# A minibinder for CinA: greasy patches among charges

How do you cover a greasy surface when charges of both signs run through it? That is the problem posed by our site on damage-inducible protein CinA from a Myxococcales bacterium. Leucines, alanines and prolines lie beside glutamates and arginines, and burying a charge without a partner is costly.

Here is the target, which may be one domain of the protein: MGSVSDLALNLVRALAQRSATVTFAESCTGGLMAATLTEVAGASSVFRGSYVLYSDDEKTRVLGVGSDLIKQHGAVSEACVLALLEGLAEAHGPCYAAAVSGIAGPGGARVGKPVGTVWIAVASPRARFSRRFQFEGDRSAVRRQAVEVGFRGLTKLVHEKESPW

And here is the 66-residue starting binder: MVERIKRELKRELRELMREFPGLEEDEEFQFQVDRLRFLIEKFGNEENYDKIMRKIKRVRRKFRGR

In silico complex, binder last:
């Protein structure tokens, strides 16, 4: 498997072939998905834009994630990443999307959510999927793995209509 | 009851679809229907009932205005 750059190239090509677009909501990855995707020449034809929503309040303010949802489930949760996808759908209409929220460390662990816990959700215009991942390594490794899984998941969703995970 | 709330919201979505029978193959309308169906399934409960109902009404208004 090549680098994250190869996964980004594959995703851009897959989207371009279908005249489709993509948007992201990033938290723990801090903009790394967008930065990596936009290193690909021609990314502007498929990339709508993205949001780095690092704090809980920004998730609410920008993409409408309910504050009670975050209080009840936490920002690192299935409910939160699916609500982020809903905010993206409201803002951008039909496109592919990914939302990422997790604990890259070294701190931030919570009961039942150790460092390396990342929820990732991906969507096509017709379907949405989410999954919890447990990534190994330091902060940089957790963030990079989240981007890799997100790109791989989106690319698989573009080629297939079934759950990428 | 969550199942009753989901059934009520699904009924409202079906009424929306019946209001626009000529849009069965319209991609924008289908995106909205699939989006609402997912919201009902994943978030259809007492706390979200009003929010989801407002989204259904917004979609209805959008397509009535075309």
């Amino acid at each position: 498997m090549g680098s994250v750059s190869d996964l980004a190239l594959n995703l851009v090509r897959a989207l371009a072939q279908r005249s489709a677009t993509v948007t992201f909501a990033e938290s723990c990855t801090g903009g790394l998905m967008a930065a990596t995707l936009t290193e690909v020449a021609g990314a502007s034809s498929v990339f709508r834009g993205s949001y780095v929503l690092y704090s809980d309040d920004e998730k609410t303010r920008v993409l409408g994630v309910g504050s009670d949802l975050i209080k009840q489930h936490g920002a690192v949760s299935e409910a939160c990443v699916l609500a982020l996808l809903e905010g993206l759908a409201e803002a951008h209409g039909p496109c592919y999307a990914a939302a990422v929220s997790g604990i890259a460390g070294p701190g931030g662990a919570r009961v039942g959510k150790p460092v390396g816990t990342v929820w990732i959700a991906v969507a096509s215009p017709r379907a949405r999927f989410s999954r919890r991942f447990q990534f190994e390594g330091d902060r940089s490794a957790v963030r990079r793995q989240a981007v890799e899984v997100g790109f791989r998941g989106l690319t698989k969703l573009v080629h297939e209509k079934e759950s990428p995970w | 009851m969550v199942e009753r709330i989901k059934r009520e919201l699904k009924r409202e979505l079906r009424e929306l679809m019946r209001e626009f029978p000529g849009l069965e193959e319209d991609e924008e309308f289908q995106f909205q229907v699939d989006r609402l169906r997912f919201l009902i399934e994943k978030f259809g409960n007492e706390e979200n009932y009003d929010k989801i109902m407002r989204k259904i009404k917004r979609v209805r208004r959008k397509f009535r205005g075309r």

Every structure and outcome here reflects how a computer model sees the interface, and none comes from an experiment.

The binder lays its second helix across the site, with its third alongside. Each variant is built on the best design so far, the incumbent, and compared with it. Mutations always refer to the binder.

## The contact face of helix 2

We begin with F31->K, F38->Y, F43->V and K55->R. F31 rests on target A89, G93, P94 and P125, F38 on target L82 and R128, and F43 on that same leucine. K55 pairs with target E86 and E90.

The modelled interaction gets much weaker, and no reliable pose emerges. A lysine on a nonpolar patch is a plausible culprit, though the other mutations may share the blame.

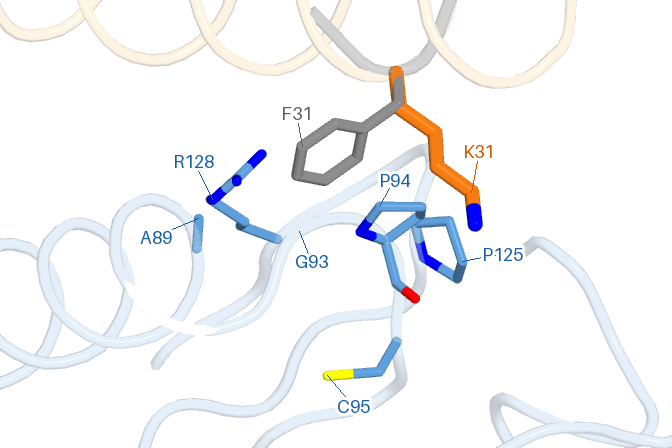
F31->K, laid onto the earlier pose near target A89, G93, P94 and P125, with the old side chain gray, the new one orange and target residues blue. The close-ups each come from a single predicted structure, whose polar contacts are dashed; the description keeps to bonds found in a majority of the models.

Next come R35->I, F43->L, E47->Q and K55->I. R35 and K55 both form salt bridges to target E86 and E90. F43 touches target L82, and E47 sits near a like charge, target D68.

This variant falls far behind in the prediction. The model cannot place it with confidence, perhaps because isoleucines offer the target's glutamates no compensating charge.

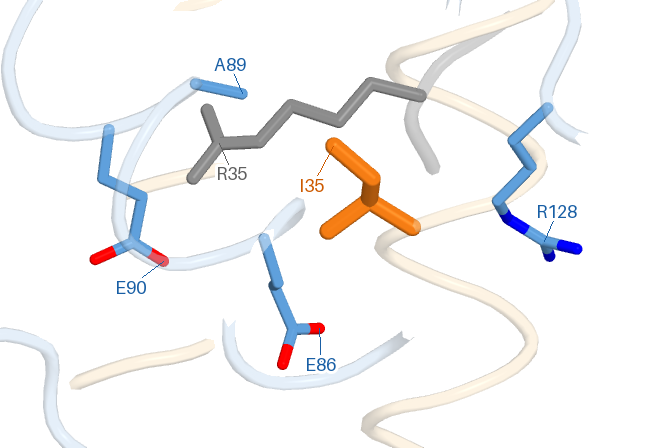
R35->I beside target E86, A89, E90 and R128.

Now consider Q30->D, D34->F, K42->Q and E47->S. Q30 grazes target R126, while D34 lies against it and forms a salt bridge. K42 pairs with target E78 and touches target L82, and E47 is still near target D68.

The set is expected to help, and becomes the incumbent. F34 spreads over target P125, R126, A127 and R128, while D30 takes over the salt bridge. Q42 keeps the leucine contact but gives up the charge pair, S47 removes a likely repulsion, and F43 also reaches target A83. Broader packing probably contributes, since arginine has a long hydrocarbon stem on which a ring can rest, but we cannot divide the credit.

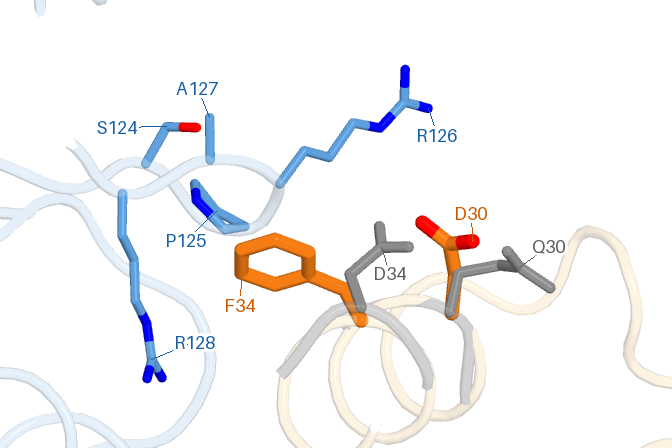
D34->F and Q30->D along target S124 to R128.

What about F38->Q with F43->E? Both rings lie on target L82, with F38 also against target R128 and F43 against target A83.

The pair underperforms badly in silico, leaving no dependable pose. Polar side chains presumably make a poor cover for this leucine, and the new glutamate would approach an already acidic helix.

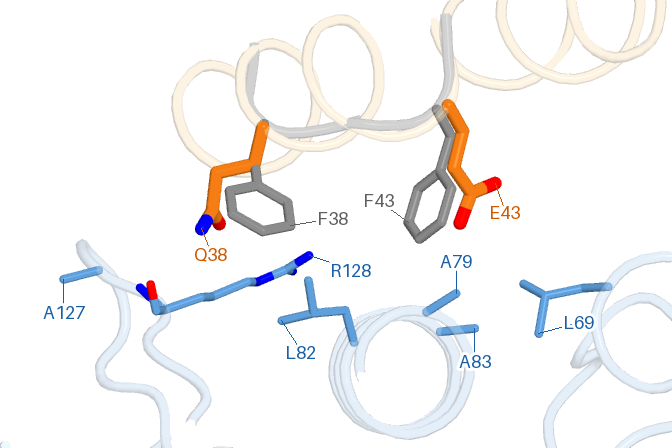
F38->Q and F43->E, laid onto the earlier pose near target L69, A79, L82, A83 and R128.

## The outer surface and the central contacts

R14->E, Q32->Y and R54->E fall one in each helix. None of the old residues keeps steady contact with the target.

The variant comes out ahead in the prediction, so we carry all three forward. The new residues make no steady contact either, and K55 actually loses its salt bridges to target E86 and E90. The contacts do not explain this gain.

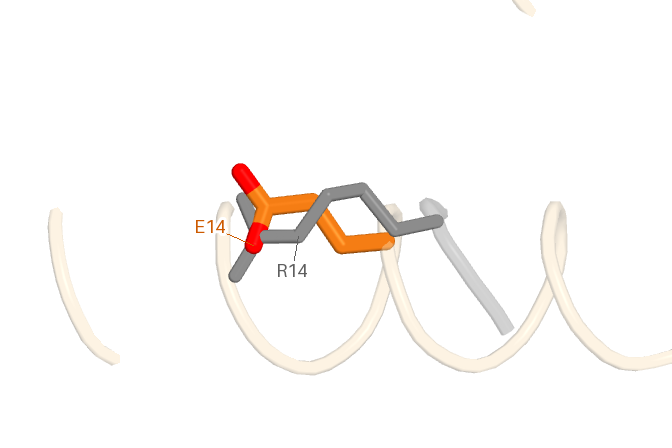
R14->E, with no target residue close enough to draw.

We turn to F34->I, L39->M and F43->Q. F34 covers target P125 to R128, and L39 leans on target E86. In this incumbent, F43 nestles among target L69, A79, L82 and A83.

These mutations are expected to hurt severely, and the pose becomes uncertain. Removing a ring from each end of the contact face probably costs too much packing.

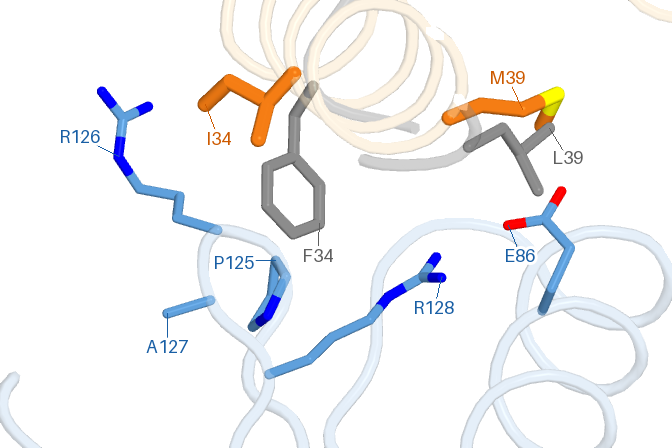
F34->I and L39->M near target E86 and P125 to R128.

Take R35->N, L39->F, Q42->E and F43->V. R35 bridges target E86 and E90 and touches target A89, though it lies near the like charge of target R128. L39 meets target E86, Q42 meets target L82, and F43 occupies its leucine and alanine patch.

The prediction puts this variant far behind, with no convincing placement. Asparagine is short and neutral and valine is small, so charge pairing and packing may suffer together.

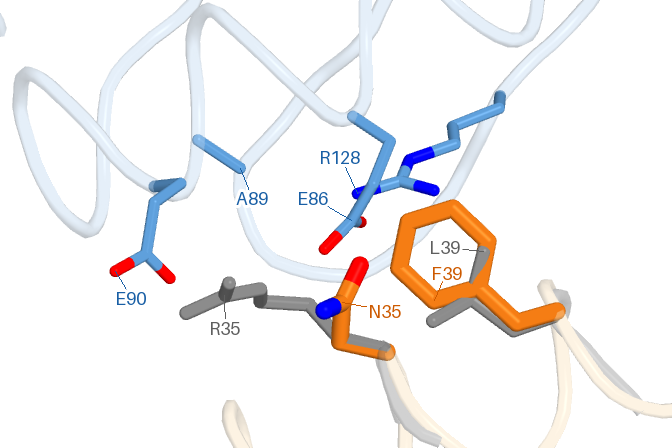
R35->N and L39->F, laid onto the earlier pose near target E86, A89, E90 and R128.

The next variant combines E27->I and R35->K. E27 only brushes target R126, while R35 holds the target's two glutamates.

The modelled interaction weakens sharply, and the pose is no longer trustworthy. Lysine keeps the charge but lacks arginine's broad guanidinium group, which can hydrogen bond in several directions. That geometry may matter here, although we cannot exclude an effect of I27.

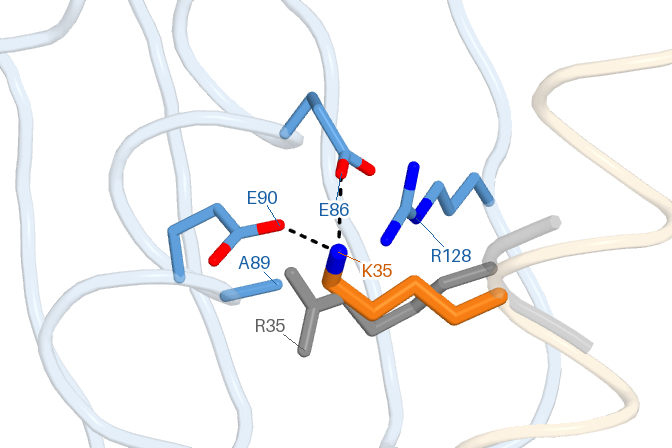
R35->K among target E86, A89, E90 and R128.

## The loop at target P125 and its neighbours

Here we have E14->R, M17->E, D30->Q and F34->S. E14 and M17 have no steady target partner. D30 only skims target R126 in this incumbent, and F34 lies along target P125 to R128.

In silico, the variant underperforms by a wide margin and finds no secure pose. Serine would leave much of that stretch uncovered, though the variant also undoes part of the earlier surface change.

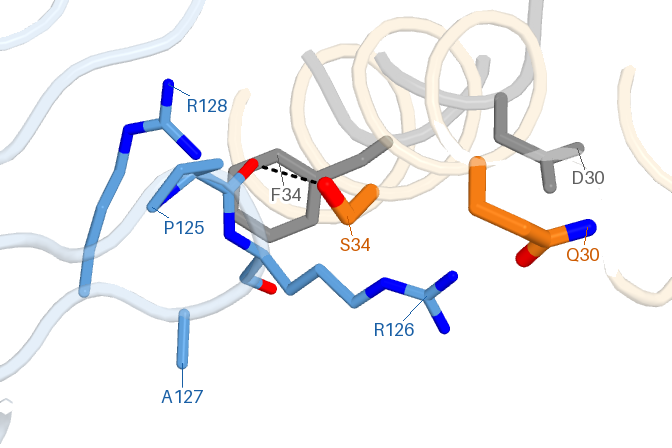
F34->S and D30->Q beside target P125 to R128.

Now F31->Y, F34->Q and R35->N change together. F31 sits on target A89, G93, P94 and P125, F34 on the stretch from target P125 onward, and R35 between target E86 and E90.

The combination is expected to hurt greatly, and the model settles on no clear arrangement. It probably sacrifices packing and salt bridges at once, so we learn little about tyrosine's extra hydroxyl.

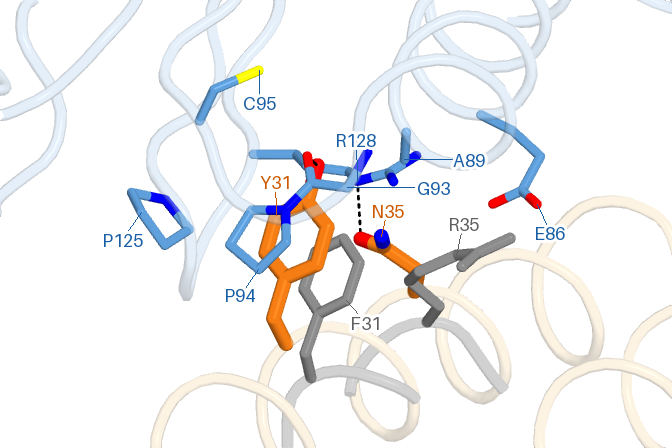
F31->Y and R35->N near target E86, A89, G93, P94, P125 and R128.

P21->R and E27->D come next. P21 is in a binder loop with no steady target contact, and E27 just reaches target R126.

This variant outperforms the incumbent in silico and replaces it. Neither new residue holds a steady contact. An effect on the binder's own loop or the start of helix 2 is conceivable, but the contacts give no answer.

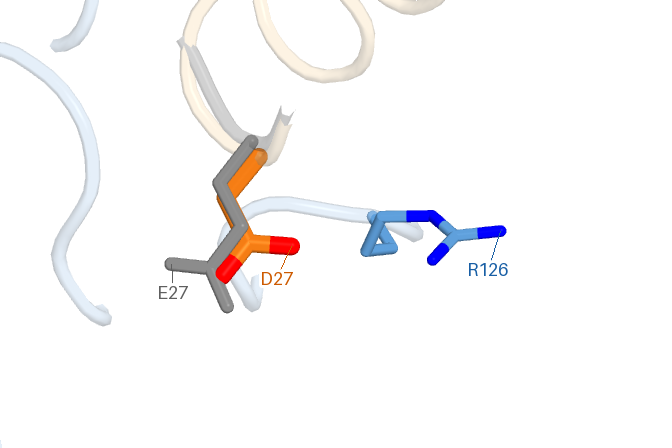
E27->D near target R126.

Then we try D27->E, D30->Q and N45->D. Of the old residues, only D30 engages the target, now packing against target R126 and forming a salt bridge with it.

The modelled interaction gets far weaker. Q30 still touches the arginine without the salt bridge, and E27 and D45 make no steady contact. The lost charge pair is a tempting explanation, but it is only one of three changes.

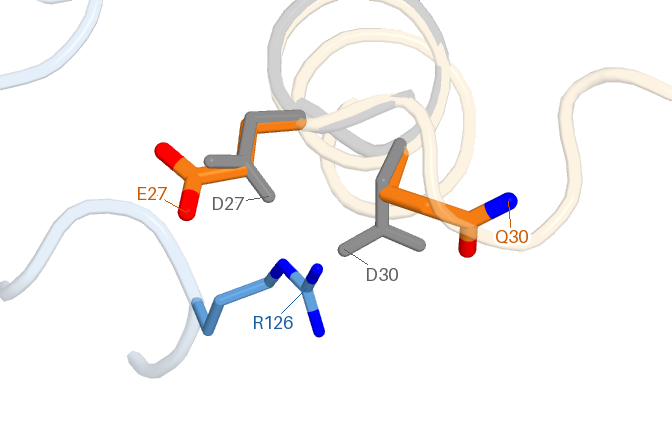
D30->Q and D27->E near target R126.

A related variant has D27->E, N45->D and D50->E, all at positions without a steady target partner.

It comes out about level in the prediction, and the incumbent stays. The new residues also remain out of contact. So the mutations at 27 and 45 can be tolerated, at least in this company.

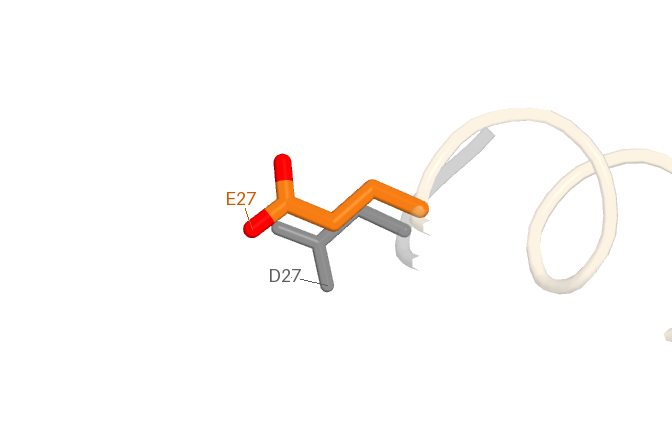
D27->E, with no target residue near enough to show.

## Across helices 2 and 3

Consider F34->I with R58->N. F34 covers target P125 to R128, and R58 reaches from helix 3 to pair with target E90.

The variant lands far behind in the prediction, without a credible pose. Isoleucine is hydrophobic but branched, and may not reproduce a flat ring's coverage. Losing the R58 salt bridge could matter just as much.

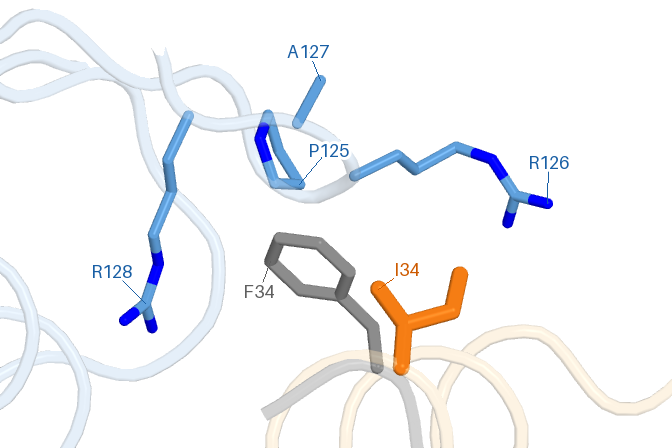
F34->I against target P125 to R128.

Now we pair D30->Q with G65->R. D30 has its salt bridge to target R126, while G65 has no steady contact.

The modelled interaction is essentially unchanged, and we keep the incumbent. Q30 packs on the arginine without a charge pair, and R65 finds no partner. The salt bridge therefore looks dispensable here, so its loss alone does not readily explain the earlier drop with D27->E and N45->D.

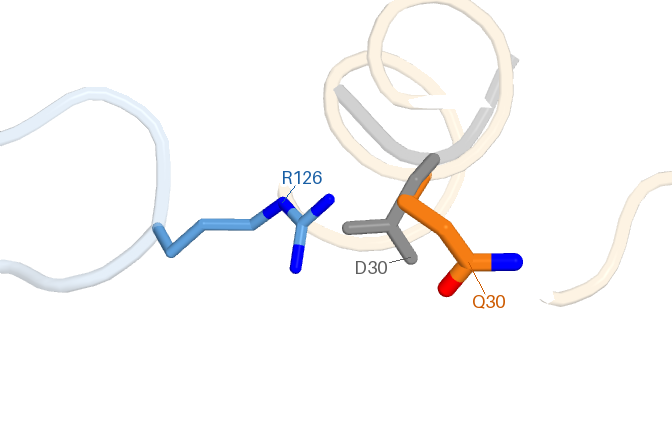
D30->Q beside target R126.

We move to D30->L, F34->M and F38->Y. D30 pairs with target R126, F34 covers target P125 to R128, and F38 lies on target L82 and R128.

The variant underperforms heavily in silico, and its pose shifts. L30 still touches target R126, which gains a salt bridge and a backbone hydrogen bond with binder E25. M34 meets the same residues as the ring did, while Y38 keeps target L82 but trades target R128 for E86. Farther along, L39 leaves target E86, Q42 leaves target L82, and F43 leaves target L69. The shift seems to loosen that end of the helix by more than the new bonds repay.

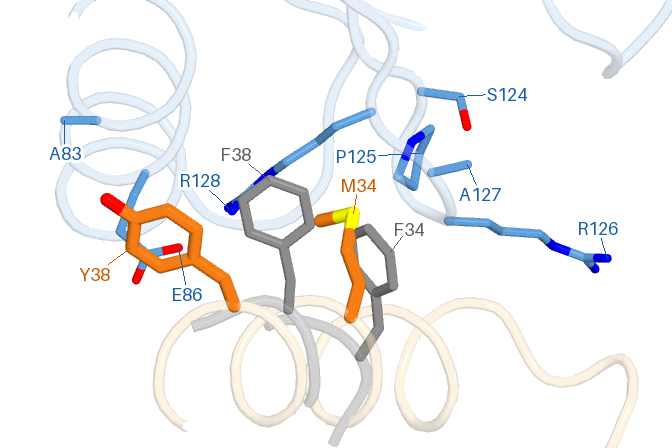
F34->M and F38->Y near target A83, E86 and S124 to R128.

Now take R35->H, F43->H and S47->K. R35 bridges target E86 and E90, F43 sits among target L69, A79, L82 and A83, and S47 lightly touches target D68.

The set is expected to hurt substantially, and yields no well-defined pose. Histidine is shorter than arginine and mostly neutral, and it is more polar than phenylalanine, so it probably suits neither job.

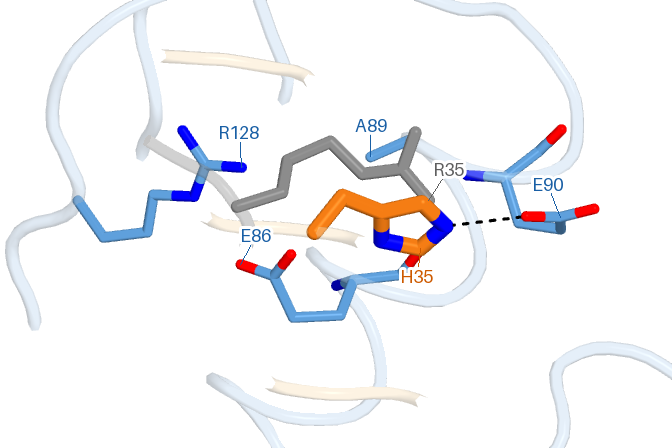
R35->H near target E86, A89, E90 and R128.

## The whole interface

The best design overall is the incumbent established by P21->R and E27->D. It also carries Q30->D, D34->F, K42->Q, E47->S, R14->E, Q32->Y and R54->E. It comes out far ahead of the start in the prediction, with a confidently modelled interface.

Its sequence is: MVERIKRELKRELEELMREFRGLEEDDEFDFYVFRLRFLIEQFGNESNYDKIMEKIKRVRRKFRGR

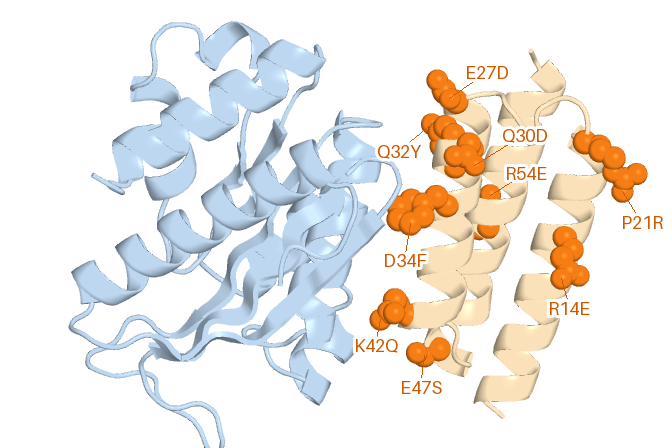
The final complex, with the target pale blue, the binder pale orange and side chains that differ from the start shown as orange spheres.

So what does this target want? The predictions favor a row of phenylalanines along helix 2. F31 covers target A89, G93, P94 and P125, and F34 covers target P125 to R128. F38 lies on target L82 and R128, and F43 on target L69, A79, L82 and A83. L39 and Q42 add packing between the rings.

Among the charges, the predictions favor arginine at 35, facing target E86 and E90, with R58 also pairing with target E90. Aspartate at 30 complements target R126, though glutamine can be tolerated there. The favored design also has no acid at 47, near target D68.

What they disfavor is making the rings smaller or more polar, or replacing R35, even in a variant that keeps its charge. Those mutations always came with others, so each position's importance remains an inference. Positions outside the interface deserve attention too, since they can improve the prediction in ways the contacts do not explain.